Substitutions in a minibinder against an RRM domain of IGF2BP1

The starting design was a helical minibinder of 85 residues, modelled against an RNA recognition motif (RRM) domain of human insulin-like growth factor 2 mRNA-binding protein 1 (IGF2BP1). Every structure and binding outcome described here came from computational prediction, and none was measured.

Target sequence: RKIQIRNIPPQLRWEVLDSLLAQYGTVENCEQVNTESETAVVNVTYSNREQTRQAIMKLNGHQLENHALKVSYIPD

Starting binder sequence: SASEKARREAFELFLEHVREFMKELKSEQPRLLVLNALKNSPNAVFAMLKRFFKNMGIKMSDEDIRRIVEEYFPEMKKVAEELMQ

In silico complex, binder last:
């Protein structure tokens, strides 16, 4: 039920990110991961596996402000 | 549990935030993404309220936030529609 989204534009407003994530289900948790990278990384937990599967399918490669999001499953 | 007055006041602060935030967005895609979410998705409104209250130091339980969504989603939708014009 947990994914990581990478290559997020560094100045993307949280309101935009929350709006995007909510399209695929109920977000139980969204934590920003501290990195040295200019792009932001978040770990997102959805309520169930189907919502998570839809999020990966739709979000991976999605273009935001000249950044293609990179989405993968991660362990709970 | 928050009072009705406290829930209304917190929701009004969020509306002020939304109006101010829309003035800051210069690109049409992210603006429409947020406005469509606020207009059509109680889940999006819940998530954004929760993060907004955390950022502001406003203590609201998930139950309080859910009640705000139930009570004020029609008004949120109207505001989003106004901002889309």
């Amino acid at each position: 039920r947990k994914i990581q989204i990478r290559n997020i534009p560094p100045q993307l407003r949280w309101e935009v990110l929350d709006s995007l994530l909510a399209q695929y289900g109920t977000v139980e948790n969204c934590e920003q991961v501290n990195t040295e990278s200019e792009t932001a990384v978040v770990n997102v937990t959805y309520s169930n596996r189907e919502q998570t599967r839809q999020a990966i399918m739709k979000l991976n490669g999605h273009q935001l402000e000249n950044h293609a999001l990179k989405v993968s499953y991660i362990p709970d | 549990s928050a009072s009705e007055k406290a829930r209304r006041e917190a929701f009004e602060l969020f509306l002020e935030h939304v109006r101010e935030f829309m003035k800051e967005l210069k690109s049409e895609q992210p603006r429409l993404l947020v406005l469509n979410a606020l207009k059509n998705s109680p889940n999006a409104v819940f998530a954004m309220l929760k993060r907004f209250f955390k950022n502001m130091g406003i203590k609201m339980s998930d139950e309080d936030i859910r009640r705000i969504v139930e009570e004020y989603f029609p008004e949120m939708k109207k505001v989003a529609e106004e901002l889309m014009q």

The binder gathered its first three helices around a short stretch of the target, running from the loop residue R13 into the helix that carries W14, E15, V16, D18 and S19. On binder helix 1, H17 lay against target W14 and hydrogen-bonded to E15, F21 rested on R13 and E15, and E24 formed a salt bridge with R13. On binder helix 2, V34 met target E15 and V16, while A37 sat against S19. Binder helix 3 brought M48, R51 and F52 up to target W14, with M48 also touching E15 and R51 forming a salt bridge with D18.

Each step made one substitution in the binder and was judged against the parent sequence, meaning the best design up to that point.

Step 1. E24Q, in binder helix 1, left predicted binding essentially unchanged. Glutamine is about the size of glutamate but has no charge, and the salt bridge to target R13 became a hydrogen bond to the same residue. A neutral polar partner apparently served this arginine about as well as a charged one. With no clear gain, the starting design remained the parent sequence.

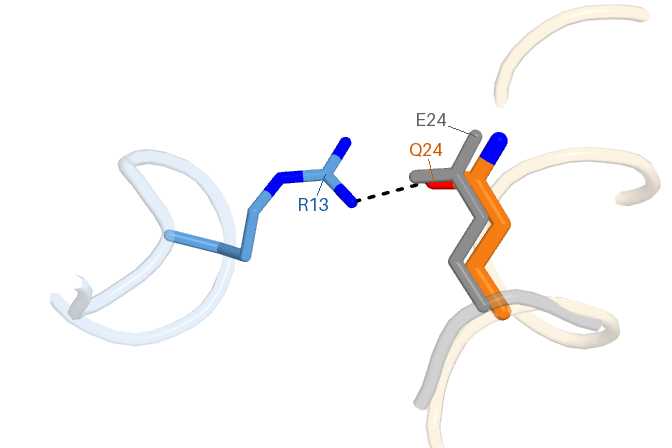
E24Q beside target R13, with the old side chain in gray, the new one in orange and the target in blue. Dashes in these pictures mark polar contacts in a single prediction; the discussion ignores those that don't recur across predictions.

Step 2. The predicted effect of R51K, in helix 3, was negative. Arginine had lain against target W14 while pairing with D18, and the lysine variant could not be placed on the target with confidence. Lysine keeps the positive charge but lacks arginine's broad, flat guanidinium group, which suggested that charge alone was not enough here. R51 stayed.

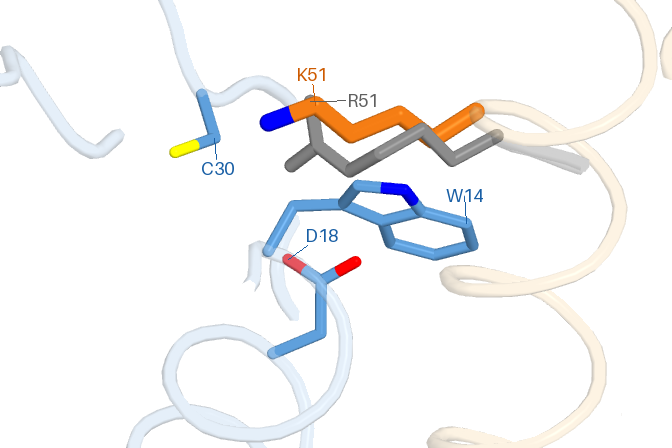
R51K, shown with target W14, D18 and C30.

Step 3. With R51I, predicted affinity fell sharply. No reliable model of the complex emerged, so the contacts of the isoleucine were unknown. Its short, branched hydrocarbon side chain cannot form a salt bridge with target D18, which probably accounted for part of the loss. The substitution was dropped.

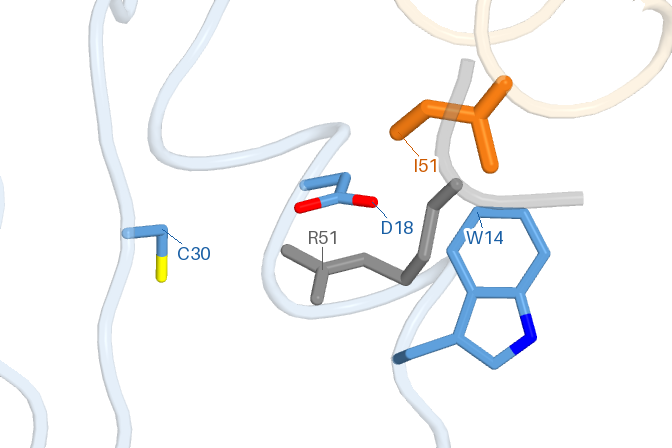
R51I near target residues W14, D18 and C30.

Step 4. M48S, also in helix 3, was predicted to be tolerated. Methionine had rested against target W14 and E15, whereas the small serine only grazed S19. Elsewhere, binder F21 gained contact with target V16, binder L33 settled against S19, and binder Q29 hydrogen-bonded to the backbone of Q63, while binder V34 lost touch with E15. The gains may have offset the losses, and the parent sequence kept M48.

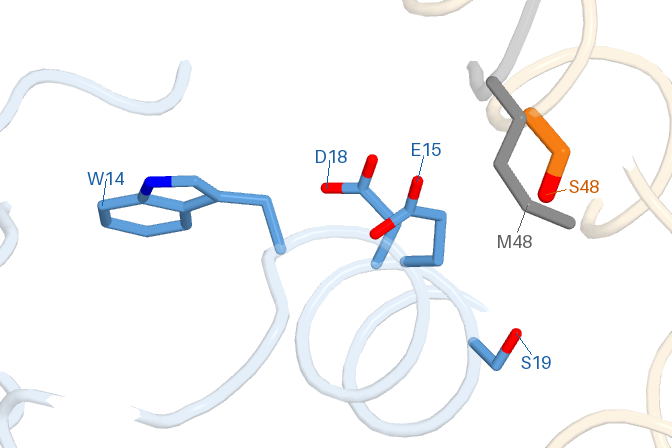
M48S with target W14, E15, D18 and S19.

Step 5. R51V reduced predicted binding and was not carried forward. The placement of this variant on the target was uncertain. Valine has neither the reach nor the charge that let arginine engage target W14 and D18 together, a plausible reason for the decline. The contacts did not explain why it cost less than isoleucine.

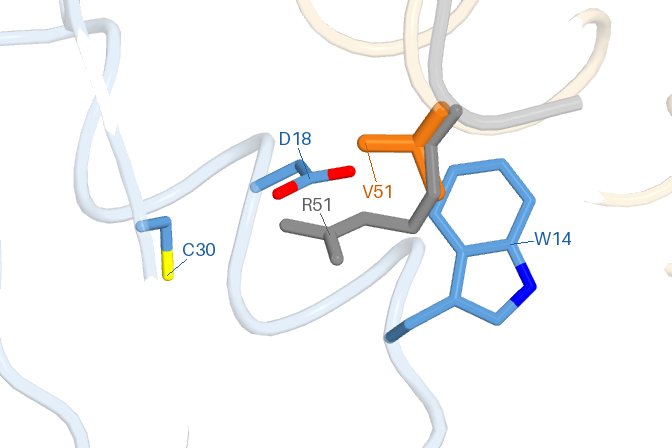
R51V alongside target W14, D18 and C30.

Step 6. A44D, in helix 3, was predicted to be damaging. The alanine had only brushed A22 in the target helix, and the aspartate variant gave no dependable bound arrangement. A residue that makes little contact can still sit where there is little room, so the larger, charged side chain may have been hard to accommodate. Alanine was retained.

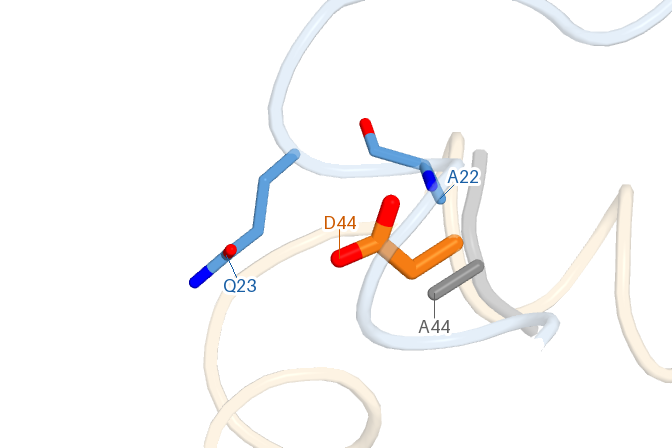
A44D, shown with target A22 and Q23.

Step 7. Predicted binding held about level with E24D. Aspartate is one methylene group shorter than glutamate, yet it still formed the salt bridge with target R13. Together with step 1, this suggested some freedom in both length and charge at position 24, perhaps because a long arginine on a loop can adjust to its partner. The parent sequence stayed as it was.

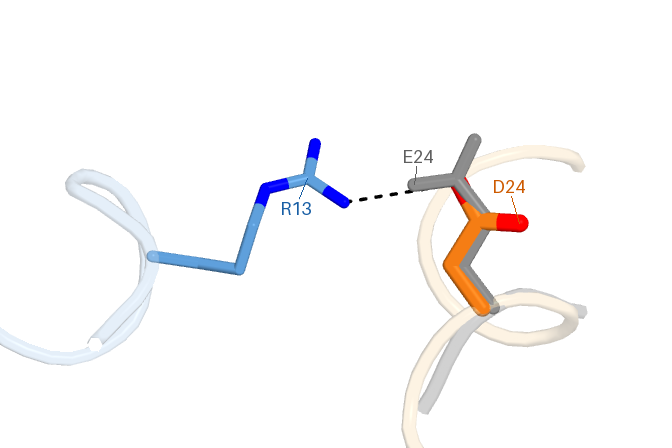
E24D next to target R13.

Step 8. A44M had a negative predicted effect. Methionine might in principle have extended alanine's slight contact with target A22, but the variant could not be positioned reliably. An acidic and a hydrophobic replacement had now both done worse, making added bulk the simplest shared explanation, although no trustworthy structure confirmed a clash. A44 stayed.

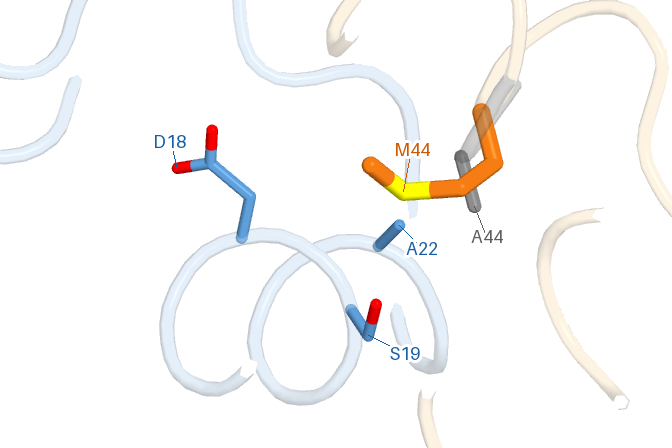
A44M with target D18, S19 and A22.

Step 9. F52M, in helix 3, made little difference to predicted binding. The phenylalanine ring had lain against target W14, while methionine made only glancing contact with it. This aromatic pairing therefore seemed dispensable, possibly because other binder residues also covered the tryptophan. The parent sequence kept F52.

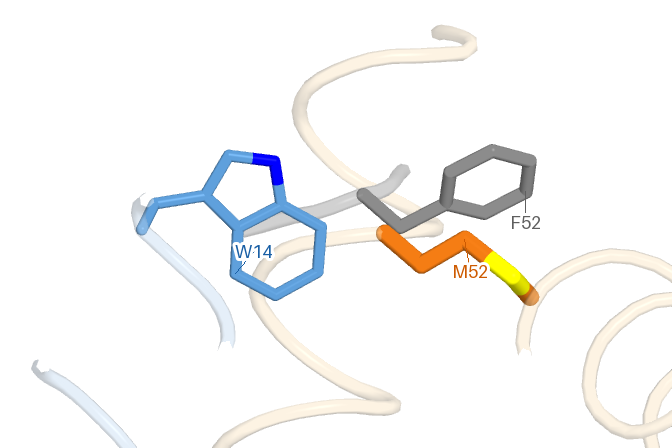
F52M beside target W14.

Step 10. L33I, in helix 2, improved predicted binding. Leucine had skimmed target V16, S19, L20 and Q23 without settling against any of them. Isoleucine packed against V16 and L20, hydrophobic residues one turn apart on the target helix, and binder Q29 gained a hydrogen bond to the backbone of target Q63. Leucine and isoleucine have the same atoms but branch at different points, so the gain probably came from a better match of shape. The L33I variant became the parent sequence.

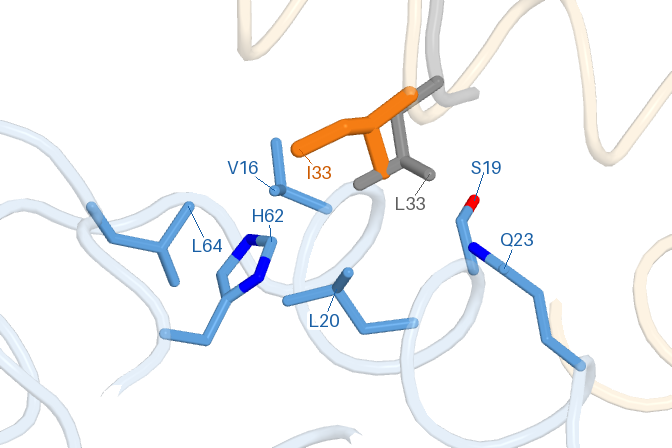
L33I among target V16, S19, L20, Q23, H62 and L64.

Step 11. Predicted affinity fell when R51M was made in the new parent sequence. There, arginine lay against both W14 and D18 of the target and held its salt bridge to D18. The methionine variant yielded no convincing bound structure. Methionine resembles the long, flexible stem of arginine without its charged tip, so length and hydrophobic surface appeared to be insufficient. R51 was kept.

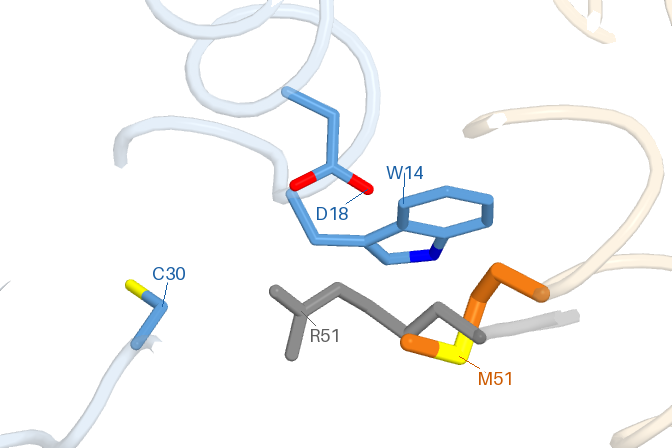
R51M, shown with target W14, D18 and C30.

Step 12. R51K, this time alongside I33, was again predicted to be damaging. Here the model was clear enough to read: lysine preserved the salt bridge to target D18 but lost arginine's packing against W14 and D18. This supported the idea that arginine did two jobs, pairing with the acid while laying a broad surface against the tryptophan. The parent sequence did not change.

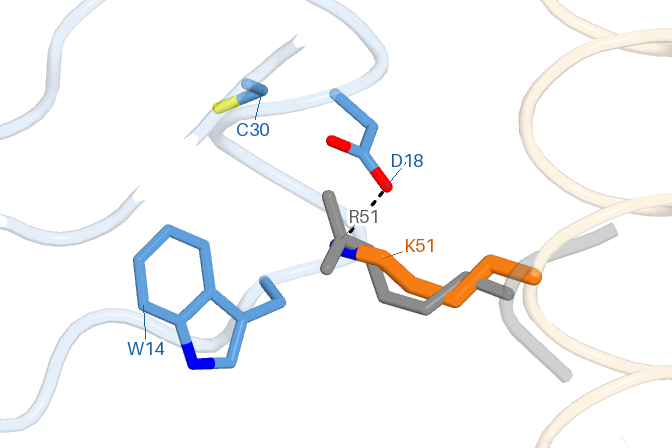
R51K in the I33 background, with target W14, D18 and C30.

Step 13. With F21L, in helix 1, predicted affinity rose. Leucine kept the contacts that phenylalanine had made with target R13 and E15, and the differences appeared nearby. Binder L25 came to rest against target R13 and V16, while binder H17 gave up its packing on W14. The smaller side chain may have let this part of the binder settle in a way that brought L25 into the interface. F21L joined L33I in the parent sequence.

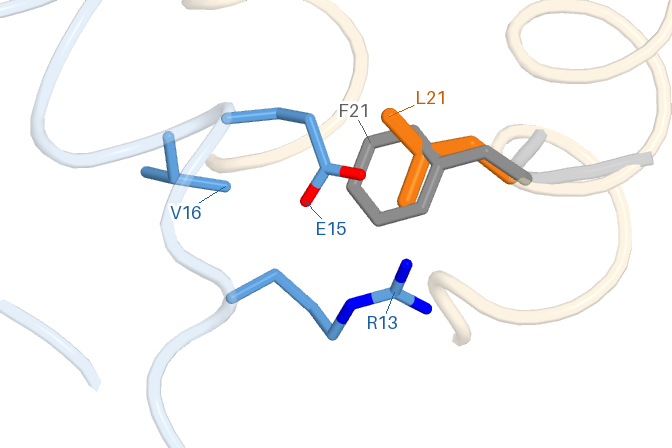
F21L with target R13, E15 and V16.

Step 14. The predicted effect of R51W was strongly negative. The new tryptophan lay against target W14 and E15, but the salt bridge to D18 was gone. Binder N43 also lost a hydrogen bond to the backbone of G25, in a target loop. Aromatic packing evidently could not replace the charge pair, and the bulky ring may have disturbed the seating of helix 3. The substitution was set aside.

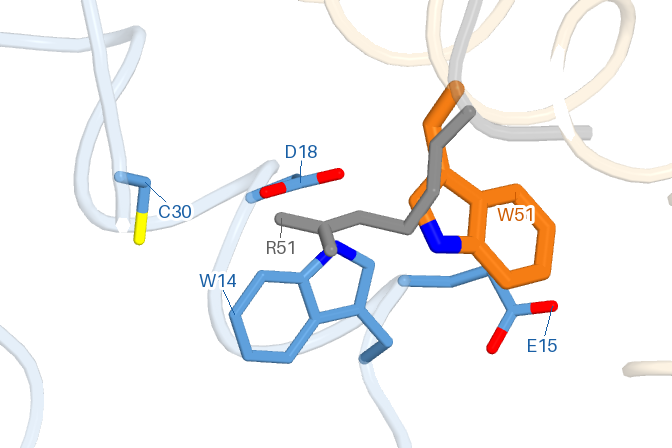
R51W near target W14, E15, D18 and C30.

Step 15. Predicted binding was reduced by R51G. With no side chain, the position hardly reached target W14 and had no salt bridge to D18, and the hydrogen bond from binder N43 to target G25 again disappeared. Glycine also tends to destabilize helices, which may have added to the cost. Arginine remained in place.

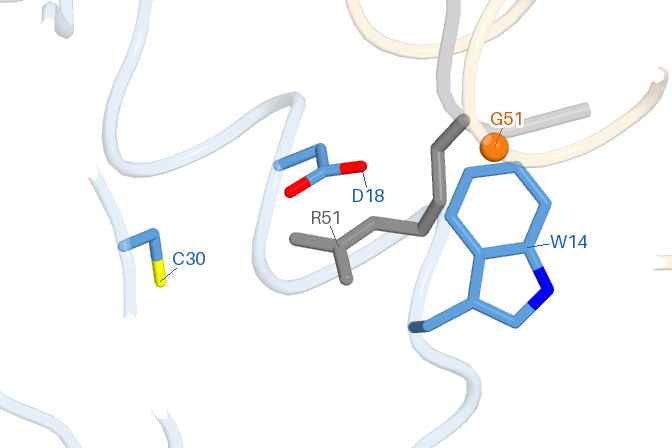
R51G alongside target W14, D18 and C30.

Step 16. N55W, a turn further along helix 3, lowered predicted affinity. Asparagine had made marginal contact with target W14, and the much larger tryptophan found no lasting contact with the target at all. Binder M48 gained packing against target D18, but binder N43 lost its hydrogen bond to the G25 backbone. That bond had also vanished in steps 14 and 15, so it may have been a sign of a well-seated helix, though no variant tested it directly. N55 was retained.

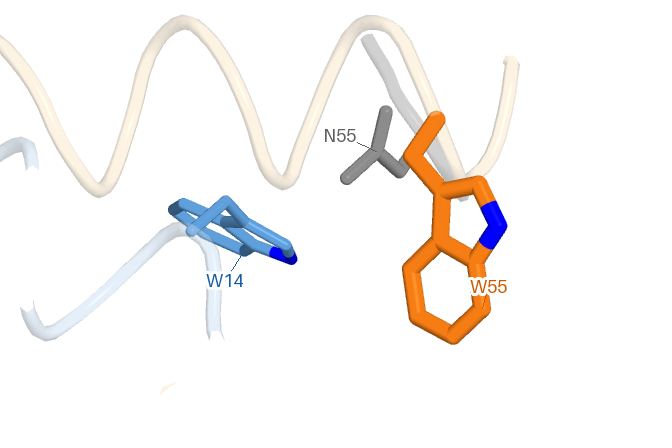
N55W, shown with target W14.

Step 17. M48V was predicted to be advantageous. Methionine had touched target W14 and E15, while valine packed against W14 alone, so the contacts by themselves did not explain the gain. One possibility is that a compact hydrophobic side chain covered the tryptophan while giving up less flexibility on binding. That would fit step 4, where serine was small but lacked the W14 contact and brought no benefit, albeit in an earlier background. M48V was carried forward with F21L and L33I.

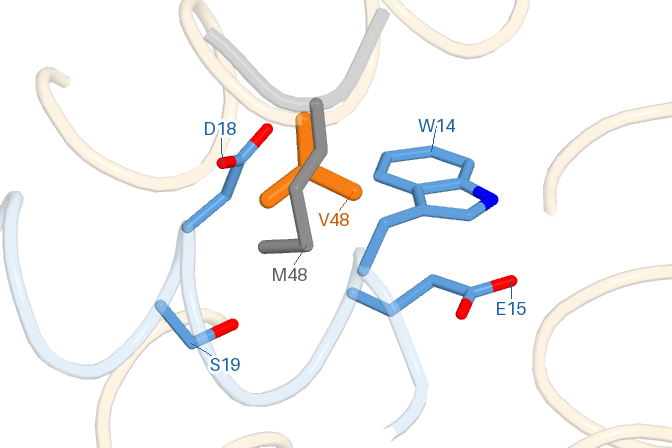
M48V among target W14, E15, D18 and S19.

Step 18. I33Y greatly reduced predicted binding. Tyrosine kept contact with target V16 and reached over to a strand, packing against L64 and hydrogen-bonding to H62. In exchange it gave up L20, and binder N43 lost a hydrogen bond to the backbone of target A22. The large ring probably fitted poorly where isoleucine had sat and shifted the binder, at a cost that its new contacts could not repay. The parent sequence kept I33.

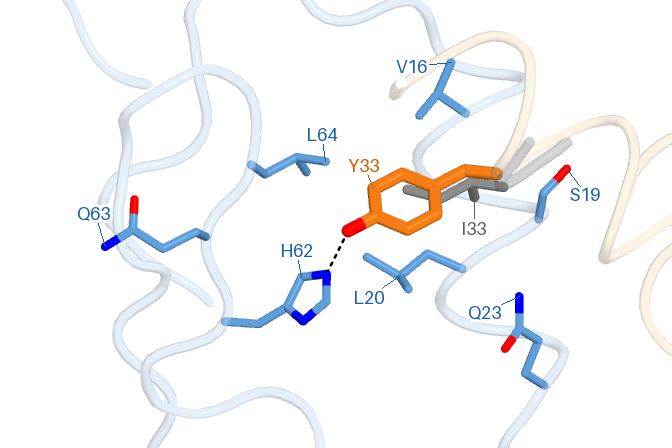
I33Y with target V16, S19, L20, Q23, H62, Q63 and L64.

Step 19. E71K, in helix 4, was predicted to be tolerated, with no clear gain or loss. Neither glutamate nor lysine made persistent contact with the target, which probably explained why a full reversal of charge mattered so little. The substitution was not adopted.

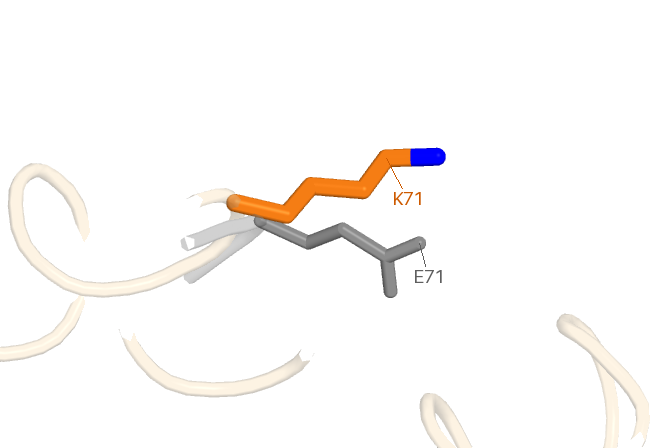
E71K on the binder, with no target residue near enough to be drawn.

The best design overall was the one from step 17, which combined F21L, L33I and M48V. Its predicted binding was greatly improved over the start, and its interface was modelled with confidence.

Final binder sequence: SASEKARREAFELFLEHVRELMKELKSEQPRLIVLNALKNSPNAVFAVLKRFFKNMGIKMSDEDIRRIVEEYFPEMKKVAEELMQ

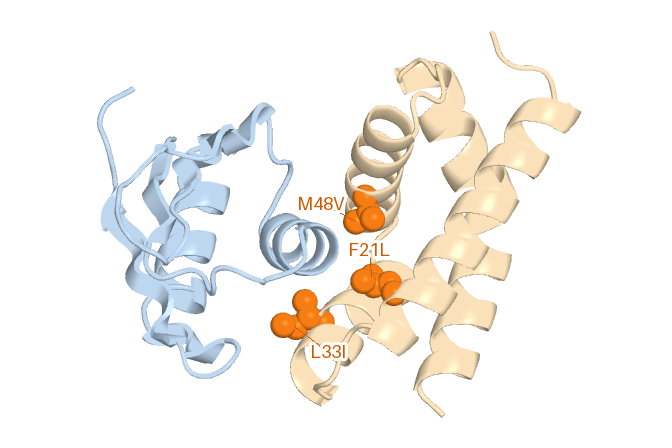
The whole final complex, with the target in pale blue, the binder in pale orange and the side chains changed by F21L, L33I and M48V as orange spheres.

Taken together, the predictions favored a binder that wrapped the target from R13 to L20, with arginine at binder position 51 as the most consistent requirement. Arginine both packed against target W14 and formed a salt bridge with D18. Lysine kept only the charge pair, tryptophan only the packing, and every replacement tried there reduced predicted binding.

Around that arginine, the predictions favored aliphatic side chains of modest size: isoleucine at binder position 33 against target V16 and L20, valine at 48 against W14, and leucine at 21 against R13 and E15. Binder L25, P30, V34 and A37 completed the packing. Polar contacts came from binder H17 to target E15, from binder Q29 to the backbone of Q63, and from binder N43 to the backbone of A22 and G25, although none of these supporting positions was varied. There was latitude at position 24, where glutamate, aspartate and glutamine all partnered target R13, at 52, which accepted methionine, and at 71, away from the interface.

The changes to avoid, according to the predictions, were replacing binder R51, enlarging A44, and putting a large aromatic ring at position 33 or 55. Against this target, predicted affinity rose when a hydrophobic side chain was exchanged for one of the same size or smaller that seemed to fit better.